# Side-chain replacements in a nanobody against a Knr4/Smi1-like protein

The target was a bacterial Knr4/Smi1-like domain-containing protein.

Target sequence: MEWKLLDAGSIYKGFEYPKELLKIVHLGLTDFDFWYLMDYEQAAWRIKGLQERYPDRKLVPFARRGDNDDIVCFDIDKGGRVQKIHDFASSGWEQRKDYDSFWDWFREAIDEMIEEGEYDEI

Starting nanobody, numbered sequentially along the chain: QVQLQESGGGLVQAGGSLRLSCAASGNSILLDIMGWYRQAPGKEREFVAAITRFESTNYADSVKGRFTISRDNAKNTVYLQMNSLKPEDTAVYYCASGDGIYWGQGTQVTVSS

This is the structural model for those sequences.
Amino acid sequence: MEWKLLDAGSIYKGFEYPKELLKIVHLGLTDFDFWYLMDYEQAAWRIKGLQERYPDRKLVPFARRGDNDDIVCFDIDKGGRVQKIHDFASSGWEQRKDYDSFWDWFREAIDEMIEEGEYDEI
Amino acid sequence: QVQLQESGGGLVQAGGSLRLSCAASGNSILLDIMGWYRQAPGKEREFVAAITRFESTNYADSVKGRFTISRDNAKNTVYLQMNSLKPEDTAVYYCASGDGIYWGQGTQVTVSS
Repeated sequence: MEWKLLDAGSIYKGFEYPKELLKIVHLGLTDFDFWYLMDYEQAAWRIKGLQERYPDRKLVPFARRGDNDDIVCFDIDKGGRVQKIHDFASSGWEQRKDYDSFWDWFREAIDEMIEEGEYDEI
Repeated sequence: QVQLQESGGGLVQAGGSLRLSCAASGNSILLDIMGWYRQAPGKEREFVAAITRFESTNYADSVKGRFTISRDNAKNTVYLQMNSLKPEDTAVYYCASGDGIYWGQGTQVTVSS
């Protein structure tokens, strides 16, 4: 079985992934060097842990970094806005960034991938 | 697919210490977050501690300050150092991966008063 998204609507009733995410998944754009989209299995594992670590939040994780504990999630209580959090931080200290749109996060992820080699020599 | 094997359980008097080990093998992504859960007789399985491959940790309130989780990424092994043990810590301790989705067979810890 190839890559697929978690059915997060079965966990948070009424949740639907934004069309932007569905578009990049359909195009097979799942690995951006520092950021990796979470498939069904990864997202299912992470949701259980996020509910335990941050019980006052309703987060649907969809991507993780390969080099640290940062992830991005849709925050249901914030209208599904994309949030970067530092997972495993103490509750109340995990929030890192709120994005205006999915594309704003995606552009940042792609920009970081493009710029990686240019700054390694400093 | 993940294989998890716990060891180090046993009988100890209250106030004593034990160190549990969990040897893991399998898909490396499924080993990113590893941890320990426990189940006492007649109770639901409960979270004890977790650690990421970058060594960030999280503990249940009931064990903070007494238990320490650590890992050796080269050996894919996770440890739980349990100090100041109480009879209430008596349980089967399960190594877990995938943030609690995959489980070992468990190791018994018994703390006598």

All structures and effects on binding described here were predicted by computer, and none was measured.

## Step 1: I29E/L30Y/E55G

The I29E/L30Y/E55G variant showed reduced predicted binding relative to the starting design, the first baseline. In the binder's CDR1 loop, Ile29 had packed against Gln42 of a target helix, while Leu30, like Glu55 in CDR2, had no consistent partner. The variant could not be placed reliably. A carboxylate at position 29 may have suited this acidic neighborhood poorly, but the three effects were inseparable.

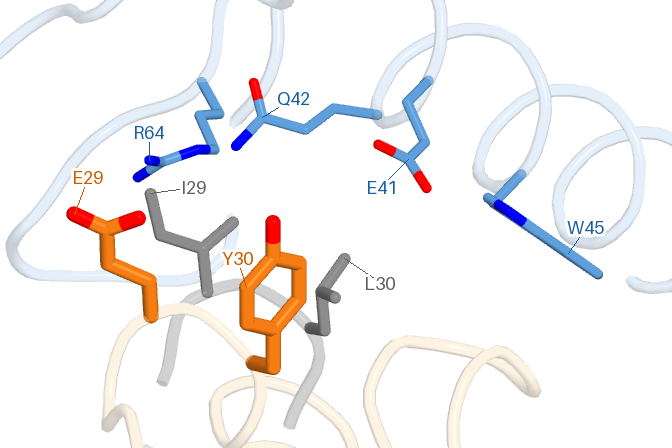
I29E and L30Y near target Glu41, Gln42, Trp45 and Arg64, with old side chains gray, new ones orange and target residues blue. Throughout, dashed lines are the polar contacts of just the one model drawn; some don't hold up in repeat predictions, and the text doesn't count them.

## Step 2: A50P

The modeled complex suggested that A50P loosened binding compared with the baseline. Binder Ala50, at the start of CDR2, had rested against Phe88 in a target loop, and with proline no dependable arrangement emerged. Proline lacks a backbone NH and restricts the chain, so it may have distorted the strand supporting this contact.

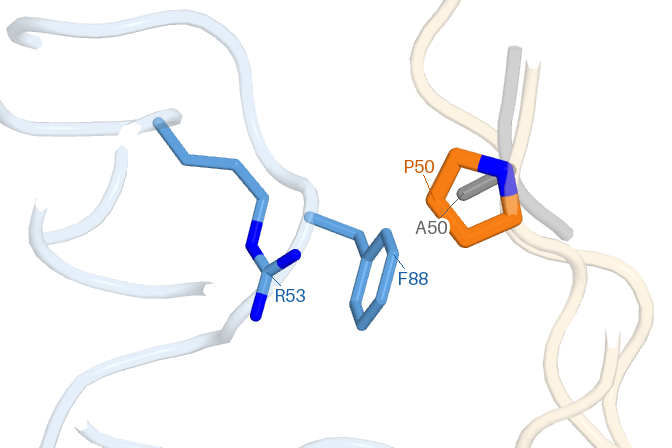
A50P beside target Arg53 and Phe88.

## Step 3: D32G/I33L/S56V

D32G/I33L/S56V in the binder was expected to lower affinity sharply. Binder Asp32 had only grazed target Arg64, but Ile33 and Ser56 both packed against target Phe88, and Ser56 also hydrogen-bonded to target Asp69. Valine has no hydroxyl to make that bond. This was only one possible cause, since the variant's position on the target was uncertain.

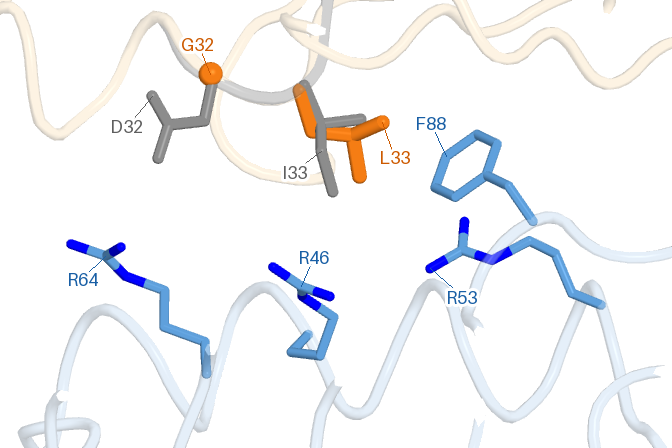
I33L and D32G, overlaid on the earlier pose, with target Arg46, Arg53, Arg64 and Phe88.

## Step 4: S56T

Per the model, S56T probably impaired recognition of the target. Threonine retained the hydroxyl that binder Ser56 had offered to target Asp69, yet the complex was no longer well defined. Its extra methyl group may have been hard to accommodate beside target Asp69 and Phe88, suggesting that size mattered here.

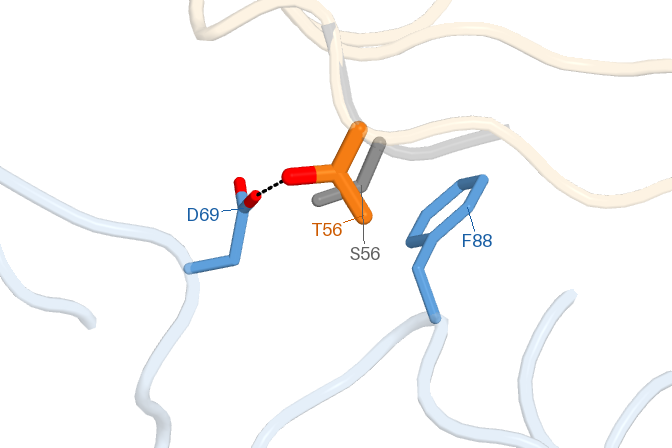
S56T beside target Asp69 and Phe88.

## Step 5: G98L

The G98L variant showed essentially unchanged predicted binding. Both glycine and leucine at this CDR3 position merely brushed Trp45 of the target helix. The added hydrophobic bulk found no substantial contact, and the starting design remained the baseline.

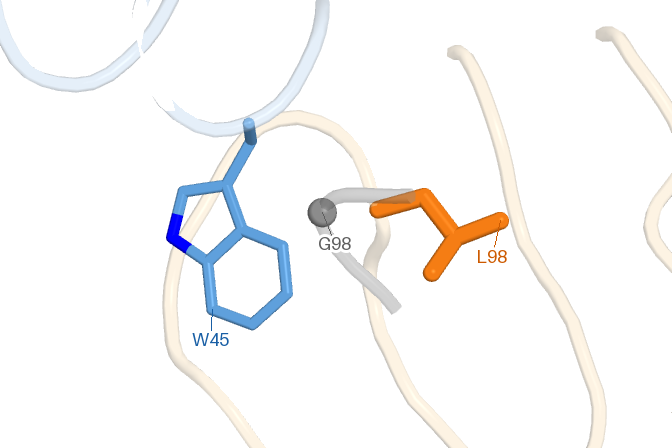
G98L near target Trp45.

## Step 6: N58Y

In the modeled complex, N58Y tightened binding. Binder Asn58, in CDR2, had packed against target Arg53 and Phe88. Tyrosine preserved both contacts and added a hydrogen bond to the backbone of target Glu52. Its ring suits arginine and aromatic neighbors, and its longer reach plausibly allowed the new bond. This variant became the baseline.

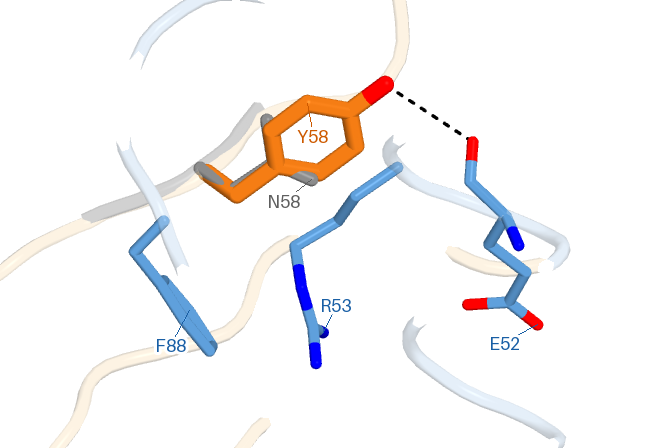
N58Y with target Glu52, Arg53 and Phe88.

## Step 7: L30G/D32Y/S56Y

L30G/D32Y/S56Y was expected to reduce affinity greatly. In the new baseline, binder Leu30 lay against target Trp45, a contact that glycine had no side chain to supply. Binder Asp32 lost its charge near target Arg64, and a large ring replaced Ser56 beside target Asp69 and Phe88. Crowding at position 56 would agree with step 4, but no trustworthy pose was available to confirm it.

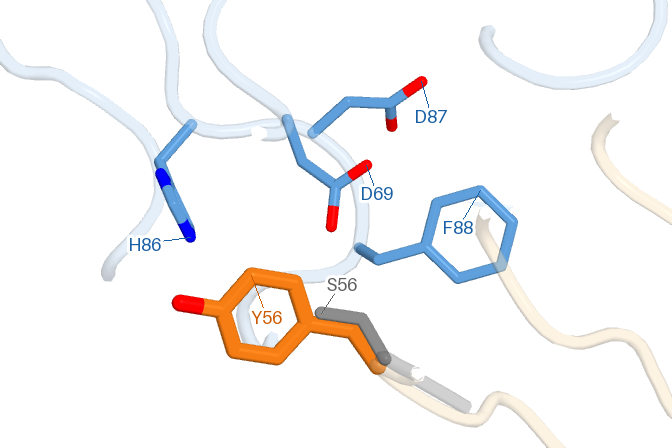
S56Y, overlaid on the earlier pose, with target Asp69, His86, Asp87 and Phe88.

## Step 8: I51F/T57L/G98R

According to the model, I51F/T57L/G98R probably impaired recognition severely. Binder Ile51 and Thr57 had been only marginally in touch with target Phe88, as had Gly98 with target Trp45. All three side chains grew, and the placement of the binder became unreliable. Such light contacts did not explain so large an effect.

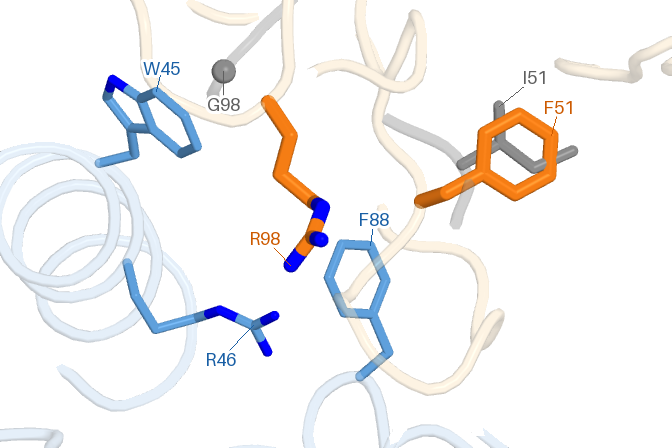
G98R and I51F, overlaid on the earlier pose, with target Trp45, Arg46 and Phe88.

## Step 9: S56V/Y102F

The S56V/Y102F variant showed much weaker predicted binding. Each replacement removed a hydroxyl from a hydrogen-bonding residue: binder Ser56 had bonded to target Asp69, and Tyr102, in CDR3, to target Glu41 while packing on Trp45. No clear binding mode remained. Either lost bond, or the branched valine, could have been responsible.

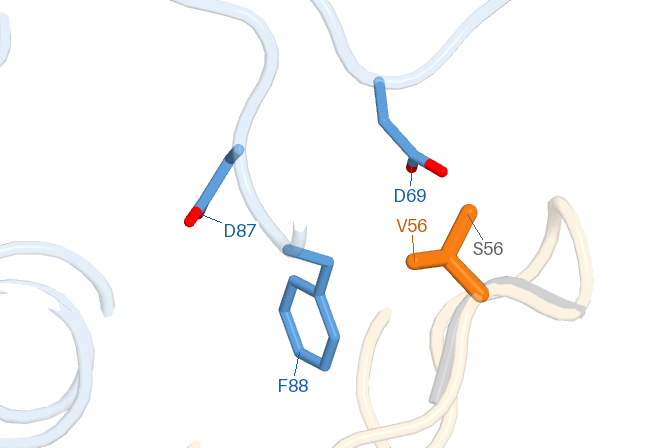
S56V, overlaid on the earlier pose, with target Asp69, Asp87 and Phe88.

## Step 10: T52S/S56G/G98N

The modeled complex indicated that T52S/S56G/G98N strengthened binding, and all three replacements entered the baseline. In CDR2, Ser52 kept threonine's hydrogen bond to target Asp69 and its packing on Phe88, though it no longer packed on Asp69. Binder Gly56 gave up serine's hydrogen bond and only skimmed those two residues, while Asn98 now packed on target Trp45. Elsewhere, binder Tyr58 gained a hydrogen bond to the backbone of target Arg53, binder Asp99 met target Gly49, and binder Ala50 lost contact with target Phe88.

The hydroxyl at position 56 was therefore dispensable in this combination. Smaller side chains may have let CDR2 settle more comfortably, although no single replacement could be credited.

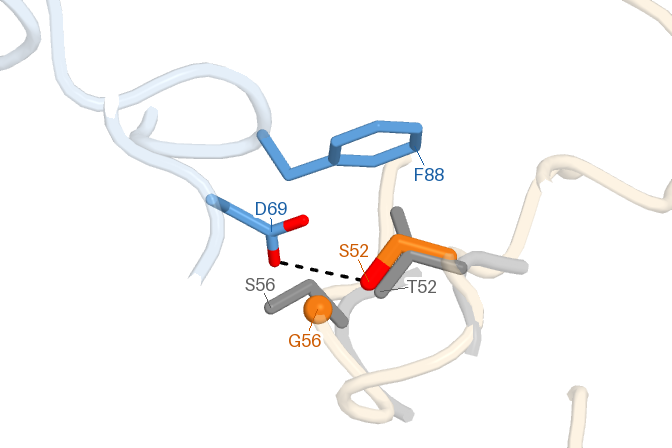
T52S and S56G beside target Asp69 and Phe88.

## Step 11: L30K/I33V/I51Q

L30K/I33V/I51Q was expected to lower affinity substantially. Binder Lys30 found no lasting partner where leucine had packed on target Trp45. Binder Val33 still met target Phe88 but, being shorter than isoleucine, no longer reached target Arg46. Position 51 stayed peripheral. The lost CDR1 packing offered a plausible explanation.

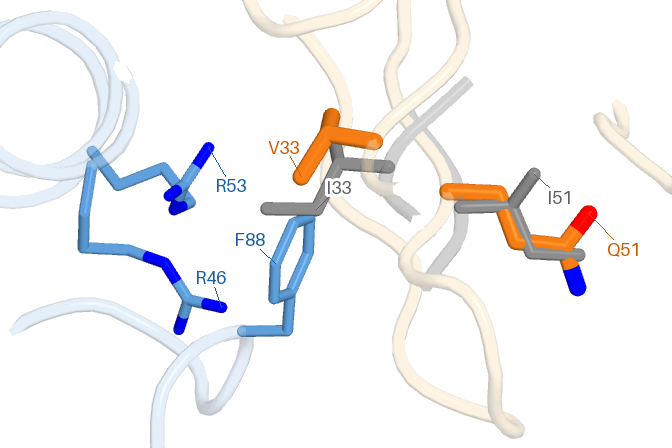
I33V and I51Q with target Arg46, Arg53 and Phe88.

## Step 12: F54L

Per the model, F54L probably weakened recognition considerably. Binder Phe54, in CDR2, had lain along the target loop of Gly66, Asp67, Asn68 and Asp69. Leucine reached only Asp67 and Asn68. Since both side chains are hydrophobic, the broad, flat ring appeared to be what suited this polar loop.

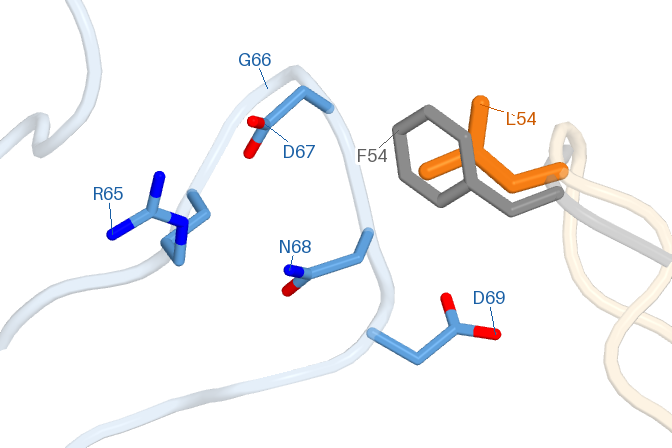
F54L against the target loop from Arg65 to Asp69.

## Step 13: D32V/D99N

The D32V/D99N variant showed a large drop in predicted binding. In the baseline, binder Asp32 formed a salt bridge with target Arg46, and binder Asp99 formed one with target Arg53. Asp99 also packed on target Gly49 and made a backbone hydrogen bond to target Lys48. With both charges removed, the model could not settle on a complex, suggesting that at least one of these acids mattered.

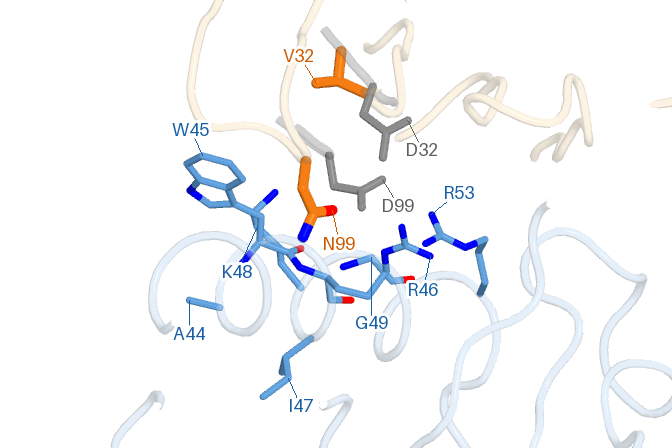
D99N and D32V, overlaid on the earlier pose, with target Ala44 through Gly49 and Arg53.

## Step 14: I29Y/L30Y

The modeled complex suggested that I29Y/L30Y tightened binding, and this pair was carried into the baseline. Binder Tyr29 kept the packing on target Gln42 and added a hydrogen bond to target Asp39. Binder Tyr30 traded leucine's contact with target Trp45 for packing and a hydrogen bond at target Glu41. Binder Asp32 also gained a salt bridge with target Arg64.

Tyrosine offers both a packing surface and a donor for carboxylates, which apparently suited this acidic patch. L30Y had also appeared in step 1, so its fate seemed to depend on the accompanying residues.

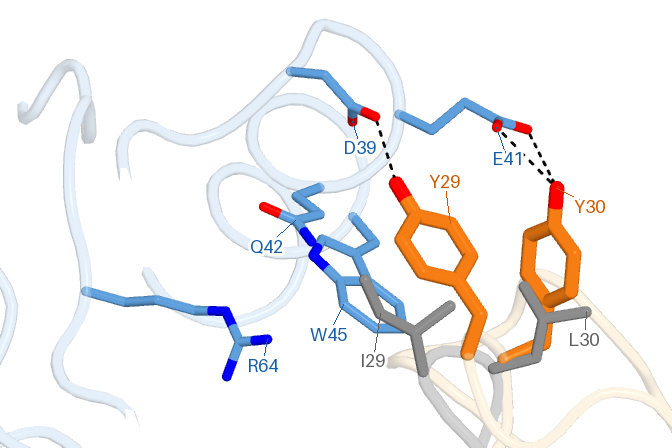
I29Y and L30Y with target Asp39, Glu41, Gln42, Trp45 and Arg64.

## Step 15: S28P/D32E/I101G

S28P/D32E/I101G was expected to raise affinity, and the variant became the baseline. Binder Pro28, like serine, made no persistent contact. Binder Glu32 kept the salt bridge to target Arg64 but not that to Arg46, and Gly101, in CDR3, largely surrendered isoleucine's packing on target Trp45.

Binder Tyr29 exchanged its bond to target Asp39 and its packing on Gln42 for a backbone hydrogen bond to Gln42, while Tyr30 took over both former contacts. Binder Tyr58 lost contact with target Ala89. These shifts did not clearly explain the gain, though proline may have stiffened CDR1 favorably.

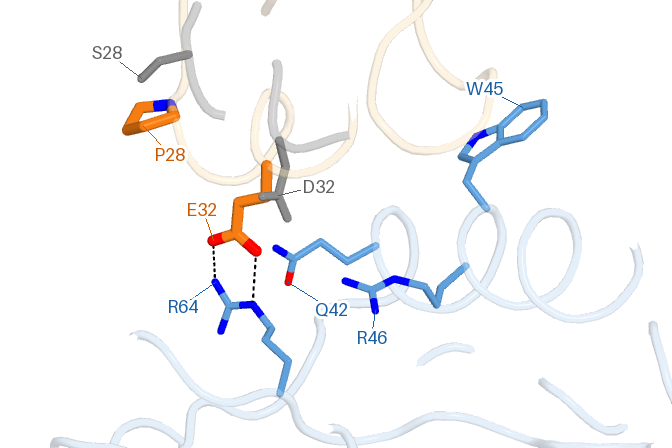
D32E and S28P with target Gln42, Trp45, Arg46 and Arg64.

## Step 16: Y29R/S52F/D99Y

According to the model, Y29R/S52F/D99Y probably damaged recognition badly. Binder Tyr29 had packed on target Arg64, where arginine would bring like charges together. Phenylalanine could not reproduce the hydrogen bond from binder Ser52 to target Asp69, nor tyrosine the salt bridge from binder Asp99 to target Arg53. The resulting complex was too uncertain to distinguish these possibilities.

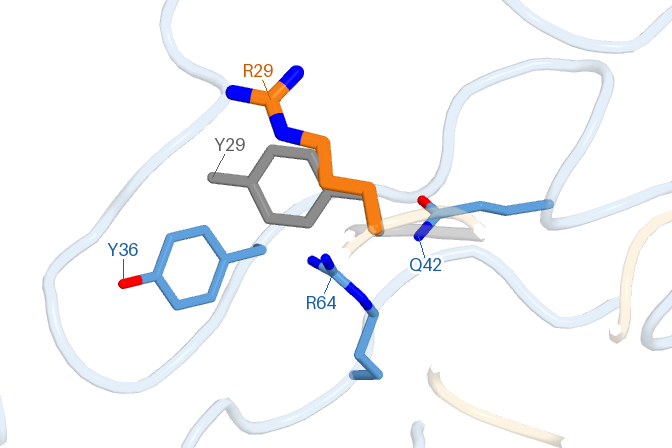
Y29R, overlaid on the earlier pose, with target Tyr36, Gln42 and Arg64.

## Step 17: Y30L/E55L/D99Y

The Y30L/E55L/D99Y variant showed markedly reduced predicted binding. Binder Leu30 lost tyrosine's contacts with target Asp39, Glu41 and Gln42, while position 55 remained without a partner. Binder Tyr99 still touched target Gly49, and it packed on and hydrogen-bonded to target Arg53, but the salt bridge and Trp45 contact were gone. Binder Tyr29, Ile33 and Ala50 also lost contacts with target Gln42, Arg46 and Phe88, respectively, suggesting a wider loosening.

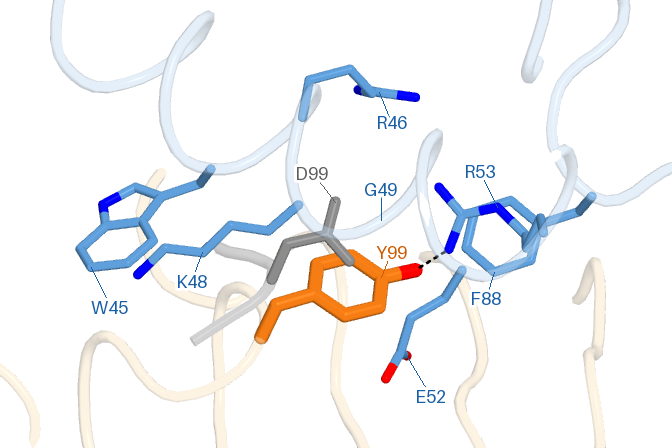
D99Y with target Trp45, Arg46, Lys48, Gly49, Glu52, Arg53 and Phe88.

## The final design

The best design came from step 15 and carried S28P/I29Y/L30Y/D32E/T52S/S56G/N58Y/G98N/I101G. Its interface was modeled with confidence, and its predicted binding was far better than that of the starting nanobody.

Final sequence: QVQLQESGGGLVQAGGSLRLSCAASGNPYYLEIMGWYRQAPGKEREFVAAISRFEGTYYADSVKGRFTISRDNAKNTVYLQMNSLKPEDTAVYYCASNDGGYWGQGTQVTVSS

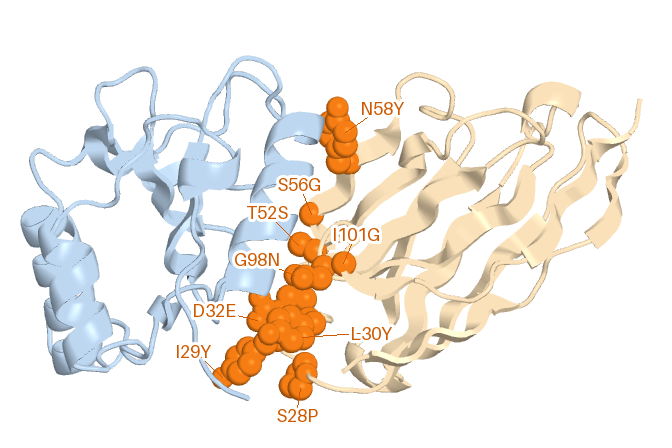
The final complex, with the target pale blue, the binder pale orange and side chains differing from the start shown as orange spheres.

## What the predictions favored

Around target Phe88, the predictions favored close packing by binder Ile33, Ala50, Ser52 and Tyr58, with Ser52 also bonding to target Asp69. Single replacements gave the clearest evidence, supporting tyrosine at position 58, beside target Glu52 and Arg53, and phenylalanine at position 54, across the target loop from Gly66 to Asp69.

Evidence elsewhere came mainly from combined replacements. It favored tyrosines at binder positions 29, 30 and 102 around target Asp39, Glu41 and Gln42, and acids at binder positions 32 and 99, facing target Arg64 and Arg53, respectively.

The predictions argued against proline at binder position 50, leucine at 54, anything larger than serine at 56, and variants that neutralized either of those acids.